Mutating an antibody Fv against a bacterial nuclease

The target was a bacterial nuclease, or possibly one domain of it: MSPFLVIFLVISFSSEAYSALPTTIIKSCYDGDTCTTTDGEKIRLACIDTPELKGKRAEPATAKEARDFLNNLMSNKKVSIRRITNDRYGRTVGELFINGINVQEVLVQKGYGKIYERYADQCKWTKEQ

The starting antibody had these heavy and light variable domains: VH: QVQLQESGPGLVKPSETLSLTCTVSGFSLSRADNHWVRQAPGKGLEWLGVIDDEGDSDYNTPFTSRLTISVDTSKNQFSLKLSSVTAADTAVYYCARIDRRGNEHWGQGTLVTVSS VL: EIVLTQSPDFQSVTPKEKVTITCRASQSVLYSLHWYQQKPDQSPKLLIKHASESASGIPSRFSGSGSGTDFTLTINSLEAEDAATYYCQQNSSVIKTFGQGTKLEIK

Predicted starting complex, target first:
Amino acid sequence: MSPFLVIFLVISFSSEAYSALPTTIIKSCYDGDTCTTTDGEKIRLACIDTPELKGKRAEPATAKEARDFLNNLMSNKKVSIRRITNDRYGRTVGELFINGINVQEVLVQKGYGKIYERYADQCKWTKEQ
Amino acid sequence: QVQLQESGPGLVKPSETLSLTCTVSGFSLSRADNHWVRQAPGKGLEWLGVIDDEGDSDYNTPFTSRLTISVDTSKNQFSLKLSSVTAADTAVYYCARIDRRGNEHWGQGTLVTVSS
Amino acid sequence: EIVLTQSPDFQSVTPKEKVTITCRASQSVLYSLHWYQQKPDQSPKLLIKHASESASGIPSRFSGSGSGTDFTLTINSLEAEDAATYYCQQNSSVIKTFGQGTKLEIK
Repeated sequence: MSPFLVIFLVISFSSEAYSALPTTIIKSCYDGDTCTTTDGEKIRLACIDTPELKGKRAEPATAKEARDFLNNLMSNKKVSIRRITNDRYGRTVGELFINGINVQEVLVQKGYGKIYERYADQCKWTKEQ
Repeated sequence: QVQLQESGPGLVKPSETLSLTCTVSGFSLSRADNHWVRQAPGKGLEWLGVIDDEGDSDYNTPFTSRLTISVDTSKNQFSLKLSSVTAADTAVYYCARIDRRGNEHWGQGTLVTVSS
Repeated sequence: EIVLTQSPDFQSVTPKEKVTITCRASQSVLYSLHWYQQKPDQSPKLLIKHASESASGIPSRFSGSGSGTDFTLTINSLEAEDAATYYCQQNSSVIKTFGQGTKLEIK
């Protein structure tokens, strides 16, 4: 009789929050941290900041690179979303995931954005850096 | 733990200015949005406006000419002034603070009566 | 202005029953619809955010559904302590609005 049969009864410890995340379809992204869904929802990516296309602190070439990367990753694709809050303007602040990949984390790892100190606590992974 | 408390006069004469202060106590690491909401006796909730900790504000449309919301971060306070009041402005006034995680803290409310 | 219309305005209910409250928006608010509970002489308390997500510490008997213009708050197996007024609220734009409220009373 094998004592190892019990090992296969290890149940998944998956969080109910992760398995219950709603999905949406990204239409396109305006810049490296702001996207619109096919339903018209405006999503501000949580925890990070990316270069601006316009304004006093604009970095147009770098901002275009971040936007293009994000659109190649997500445009017209289904994503999982954790909706955190709405900003004062009514945009949904959300953390996006595609194919198990944390989009915000990838943007930082690739150098297209950085952790935004004011809002870093919106995302669990920012404490792991 | 974050706590909010409204303070100010409970009775205001018609045509005068209603003035309230919300004092925020406790510890908070996050920036937040600071709201005023009122409720006339026996009626529903009415959103008045918001100010963030940097002083940027938005007001509900009917109040844009009479309402001023301000913040004093050195005192952990934000305030409401509503000018030219009438009996229709009699209500319980609530302050609320909503952080960037979406956690909400509400004051207990204070009744302001507009009467001669 | 986005007008939120709740139904019913009031309902007298027996404990253990399932209660359904609806909220209809005059234009789409997508998922930016939230539910509050207000007991007599208390401030409002957030129950459900973004249509269907429970706020921290809220009993599992409260659930929400819907998107766009039509939303539902459900209380499975009503408790006596759930006697309160319930409000939907939208923050899909700069101007926030509340529904007119639904009062629940216990028979």

Numbering is sequential along each chain. Binder residues are labelled heavy or light, and all others belong to the target. The heavy chain faced the target's loop residues Arg88, Arg118 and Tyr119 and its helical Asp121 and Gln122. The light chain lay along the strand from Arg83 to Asn86 and reached Asp39 and Glu41. All structures and effects on binding came from computer prediction, not laboratory measurement.

As for tyrosine in place of heavy Arg101 and leucine in place of heavy Gly102, both in CDR-H3, predicted binding ended up far worse. The arginine had formed a salt bridge with Asp121, and the glycine had grazed Ile84 and Thr85. The mutant could not be placed reliably, so lost charge pairing and crowding were only possible explanations. The start remained the working design.

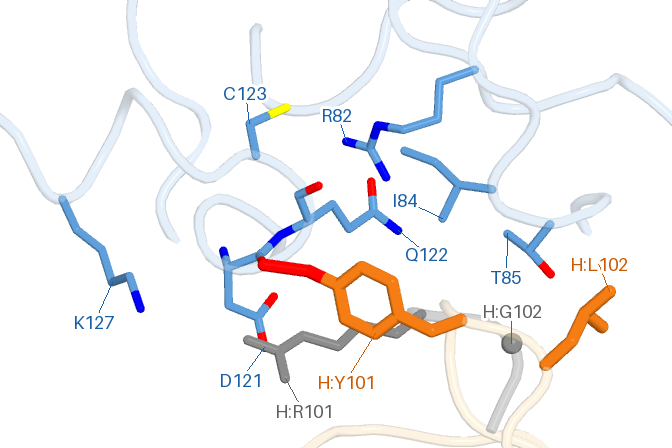
Tyrosine and leucine in place of heavy Arg101 and Gly102 near Ile84, Thr85 and Asp121, with old side chains gray, new ones orange and target residues blue. Each close-up shows one of several predicted models, with close polar atoms joined by dashes; the description keeps to bonds found in a majority of the models.

Glutamine in place of heavy Asp58 in CDR-H2, with leucine in place of light Lys49 in the framework, was expected to weaken the complex. Neutral glutamine gave up a salt bridge to Arg88, although heavy Asp56 formed another, and heavy Val50 and light Lys96 also lost contact with that arginine. Light position 49 stayed peripheral, which suggested, without proving, that the heavy mutation mattered more.

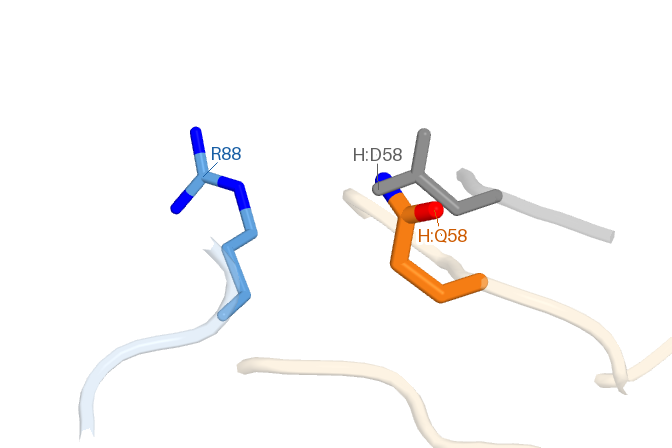
Glutamine in place of heavy Asp58, beside target Arg88.

Following the introduction of tyrosine in place of heavy Arg100 in CDR-H3 and arginine in place of light Asn91 in CDR-L3, the antibody was predicted to bind more strongly. The tyrosine preserved packing with Tyr119 and a backbone hydrogen bond to Gln122, and added packing and a hydrogen bond with Arg118. Heavy Asp53 gained a salt bridge to Arg118, perhaps helped by the removal of a nearby positive charge. Light Arg91 still rested against Asn86 but lost the backbone hydrogen bond. Neither mutation could be credited alone, and both entered the working design.

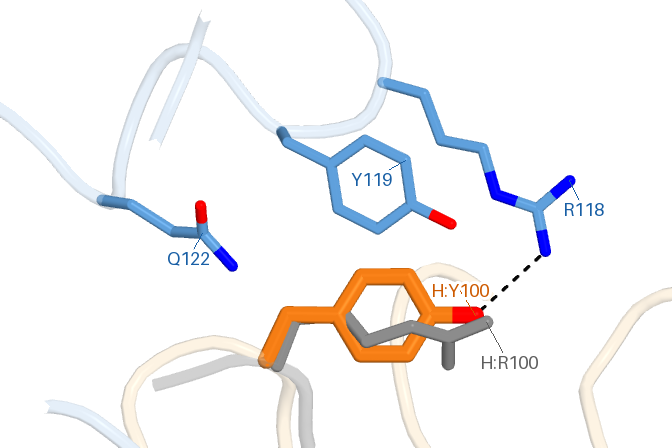
Tyrosine in place of heavy Arg100, with target Arg118, Tyr119 and Gln122.

Carrying aspartate in place of heavy Glu54 in CDR-H2 and glycine in place of light His50 in CDR-L2, the binder was greatly impaired in modelled binding relative to the working design. The shorter acid lost glutamate's salt bridge and packing with Arg118, while glycine had no side chain to lay against Arg83 and Thr85. Either loss could have been responsible.

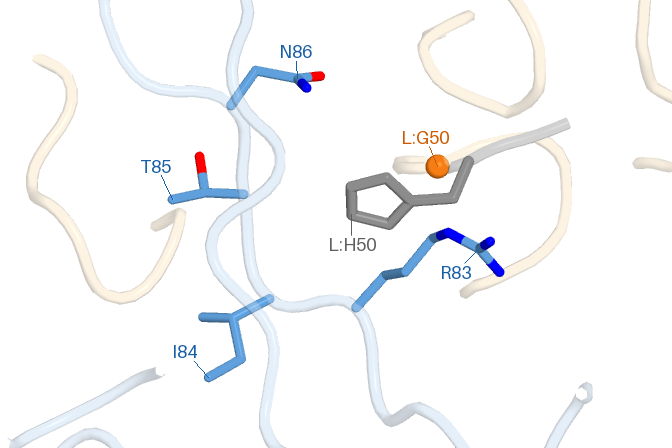
Glycine in place of light His50, along target Arg83 to Asn86.

As for histidine in place of light Tyr31 in CDR-L1, the mutant was predicted to bind about as well as before. Both rings lay against Arg83, suggesting that either flat side chain could serve. The working design kept tyrosine.

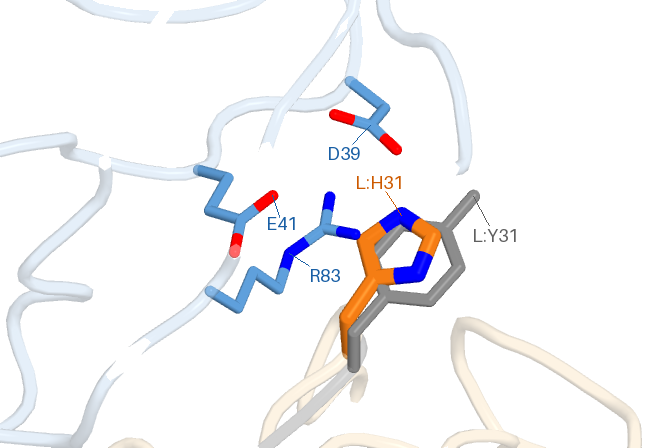
Histidine in place of light Tyr31, with target Asp39, Glu41 and Arg83.

Asparagine in place of heavy Tyr100, with aspartate in place of light Ser92 in CDR-L3, was expected to leave the complex about as stable. Asparagine hydrogen-bonded to the backbone of Arg118 and retained the Tyr119 packing and the backbone bond to Gln122, so a ring seemed dispensable. Light position 92 only brushed Tyr89 and Gly90 in either form. Neither mutation was kept.

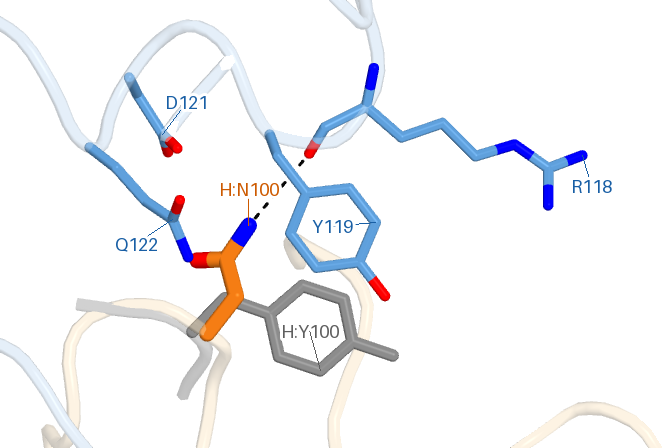
Asparagine in place of heavy Tyr100, with target Arg118, Tyr119 and Gln122.

Following a mutation that put threonine in place of heavy Asp58, computed binding was weaker. A salt bridge and packing with Arg88 gave way to a hydrogen bond. Heavy Asp56 again paired with the arginine, apparently without making up the loss. Like the glutamine mutant, this pointed to the value of a negative charge at heavy position 58 itself.

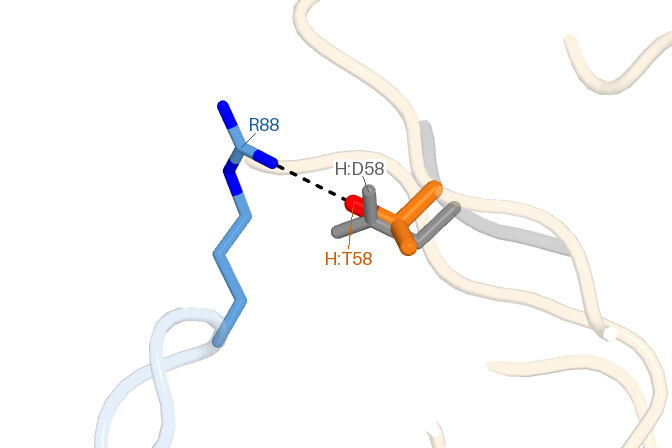
Threonine in place of heavy Asp58, beside target Arg88.

Carrying glycine in place of heavy Arg31 in CDR-H1 and threonine in place of heavy Ser57 in CDR-H2, the binder was essentially unchanged in predicted binding. Glycine lost the packing against Arg118, but contact between two positive side chains may have been worth little. Heavy position 57 remained at the fringe of Arg88. The working design stood.

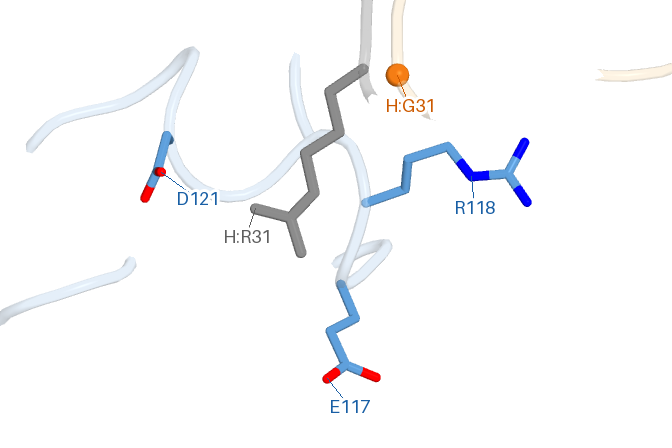
Glycine in place of heavy Arg31, with target Glu117, Arg118 and Asp121.

As for methionine in place of heavy Ser57 and aspartate in place of light Ser93 in CDR-L3, modelled binding ended up worse. Both positions touched the target only lightly before and after, the first at Arg88 and the second around Gly90. Elsewhere, heavy Tyr100 lost its hold on Arg118, but the contacts offered no clear explanation.

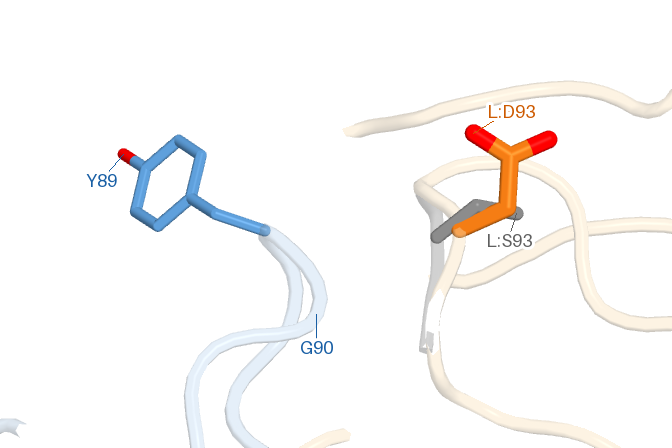
Aspartate in place of light Ser93, near target Tyr89 and Gly90.

Tryptophan in place of heavy Asp53 in CDR-H2, with glutamate in place of light His50, was expected to weaken the complex severely. The aspartate had paired with Arg118, and the histidine had covered Arg83 and Thr85. No dependable arrangement emerged, so the new contacts were unknown. Both mutants lacking light His50 had now fared very poorly, though each also altered an acid facing Arg118.

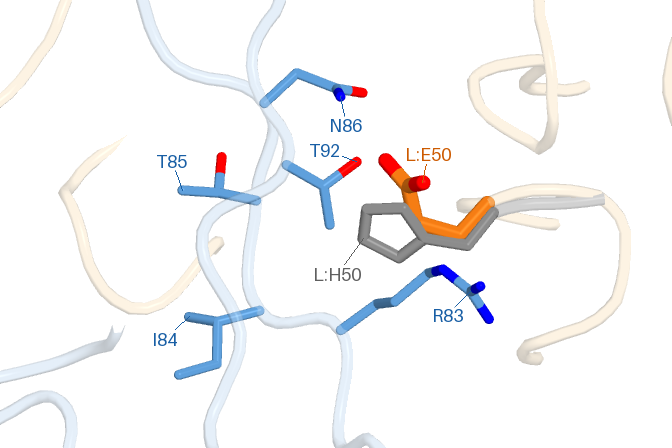
Glutamate in place of light His50, overlaid on the working design's pose, with target Arg83, Thr85 and Asn86.

Following the introduction of threonine in place of light Leu30 in CDR-L1, the antibody was predicted to bind more strongly. Leucine had pressed against Asp39 and Glu41, whereas threonine touched only Glu41. A smaller, polar side chain plausibly suited this acidic patch better than a hydrophobic one, since carboxylates are costly to shield from water. This mutation joined the working design.

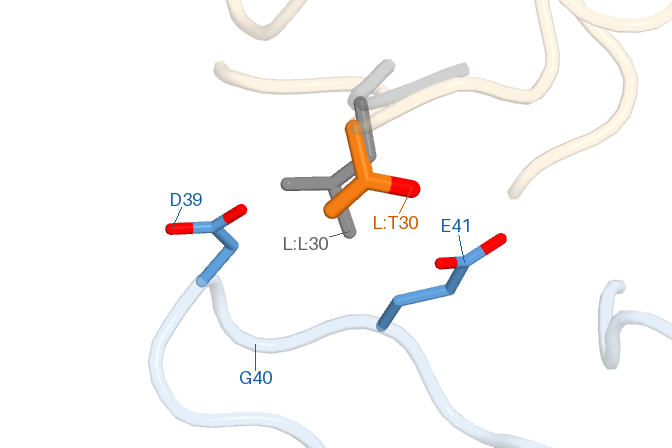
Threonine in place of light Leu30, with target Asp39, Gly40 and Glu41.

Carrying tyrosine in place of heavy Glu54, the binder roughly matched the working design in computed binding. Tyrosine kept the packing with Arg118 and exchanged the salt bridge for a hydrogen bond. Since the shorter aspartate had lost contact, reach may have mattered more than charge here. Glutamate was retained.

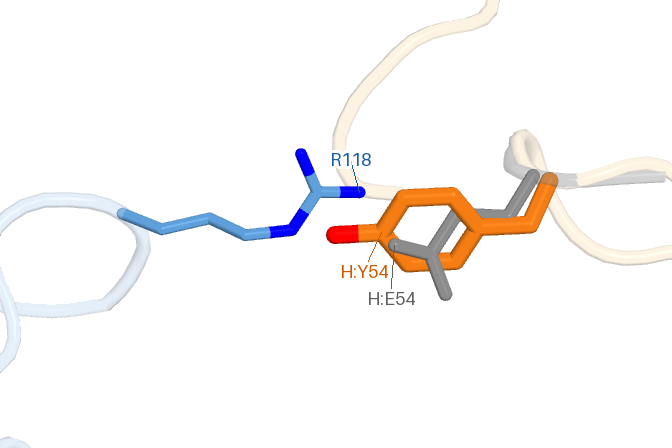
Tyrosine in place of heavy Glu54, beside target Arg118.

As for valine in place of heavy Tyr100, predicted binding ended up about the same. Valine lost the Arg118 contacts, and heavy Asp53 lost its salt bridge, yet the Tyr119 packing and the backbone bond to Gln122 persisted. Tyrosine stayed, although its extra contacts appeared unnecessary.

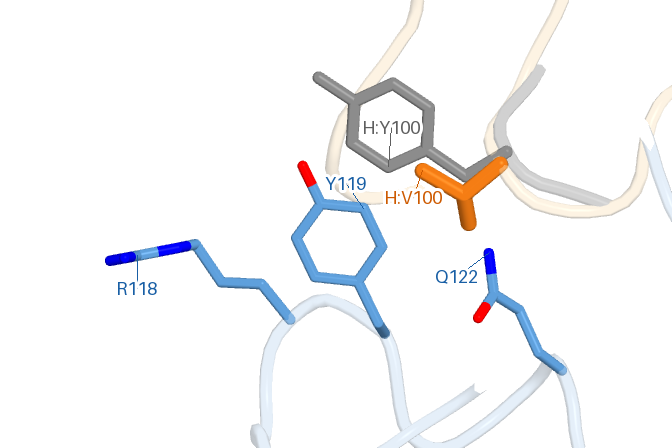
Valine in place of heavy Tyr100, with target Arg118, Tyr119 and Gln122.

Aspartate in place of light Arg91 was expected to leave the strength of the complex much as it was. It kept the packing with Asn86 and added side-chain and backbone hydrogen bonds, while light His50 gained a bond to that residue and light His34 lost one. The neutral Asn86 seemed to accept either charge, and the mutation was not adopted.

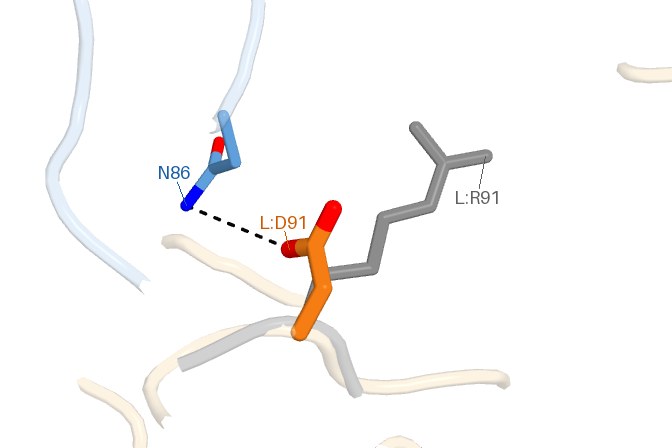
Aspartate in place of light Arg91, beside target Asn86.

The best design overall carried heavy Tyr100, light Arg91 and light Thr30. Its interface was modelled with confidence, and it was predicted to bind far better than the start: VH: QVQLQESGPGLVKPSETLSLTCTVSGFSLSRADNHWVRQAPGKGLEWLGVIDDEGDSDYNTPFTSRLTISVDTSKNQFSLKLSSVTAADTAVYYCARIDYRGNEHWGQGTLVTVSS VL: EIVLTQSPDFQSVTPKEKVTITCRASQSVTYSLHWYQQKPDQSPKLLIKHASESASGIPSRFSGSGSGTDFTLTINSLEAEDAATYYCQQRSSVIKTFGQGTKLEIK

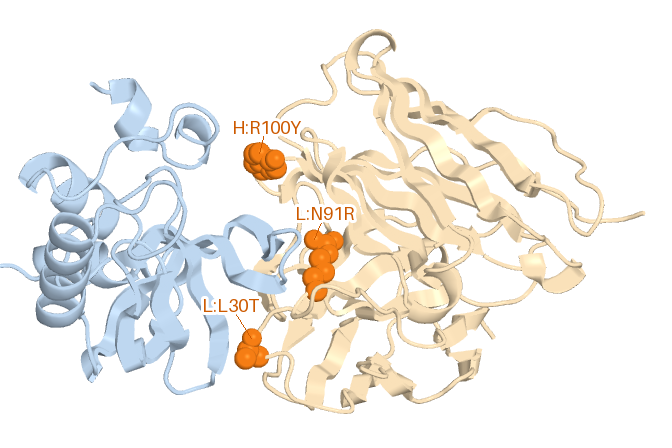
The whole final complex, with the target pale blue, the binder pale orange and side chains that differ from the start as orange spheres.

Taken together, the predictions favored an acidic CDR-H2 facing two target arginines. Heavy Asp52 and Asp58 paired with Arg88, with the clearest evidence for charge at heavy position 58. Heavy Asp53 and Glu54 met Arg118, though tyrosine could replace the glutamate. At heavy position 100, the uncharged tyrosine, asparagine and valine all served against Tyr119 and Gln122.

On the light chain, the predictions favored small, polar threonine at position 30 and accepted either ring at 31 and either charge at 91. Light His50 against the target's strand, and heavy Arg101 and Gly102, looked worth preserving, although that evidence came only from paired mutations. The choices to avoid appeared to be neutralizing heavy Asp58, setting a hydrophobic side chain against the target's Asp39 and Glu41, and assuming that peripheral positions could be changed freely.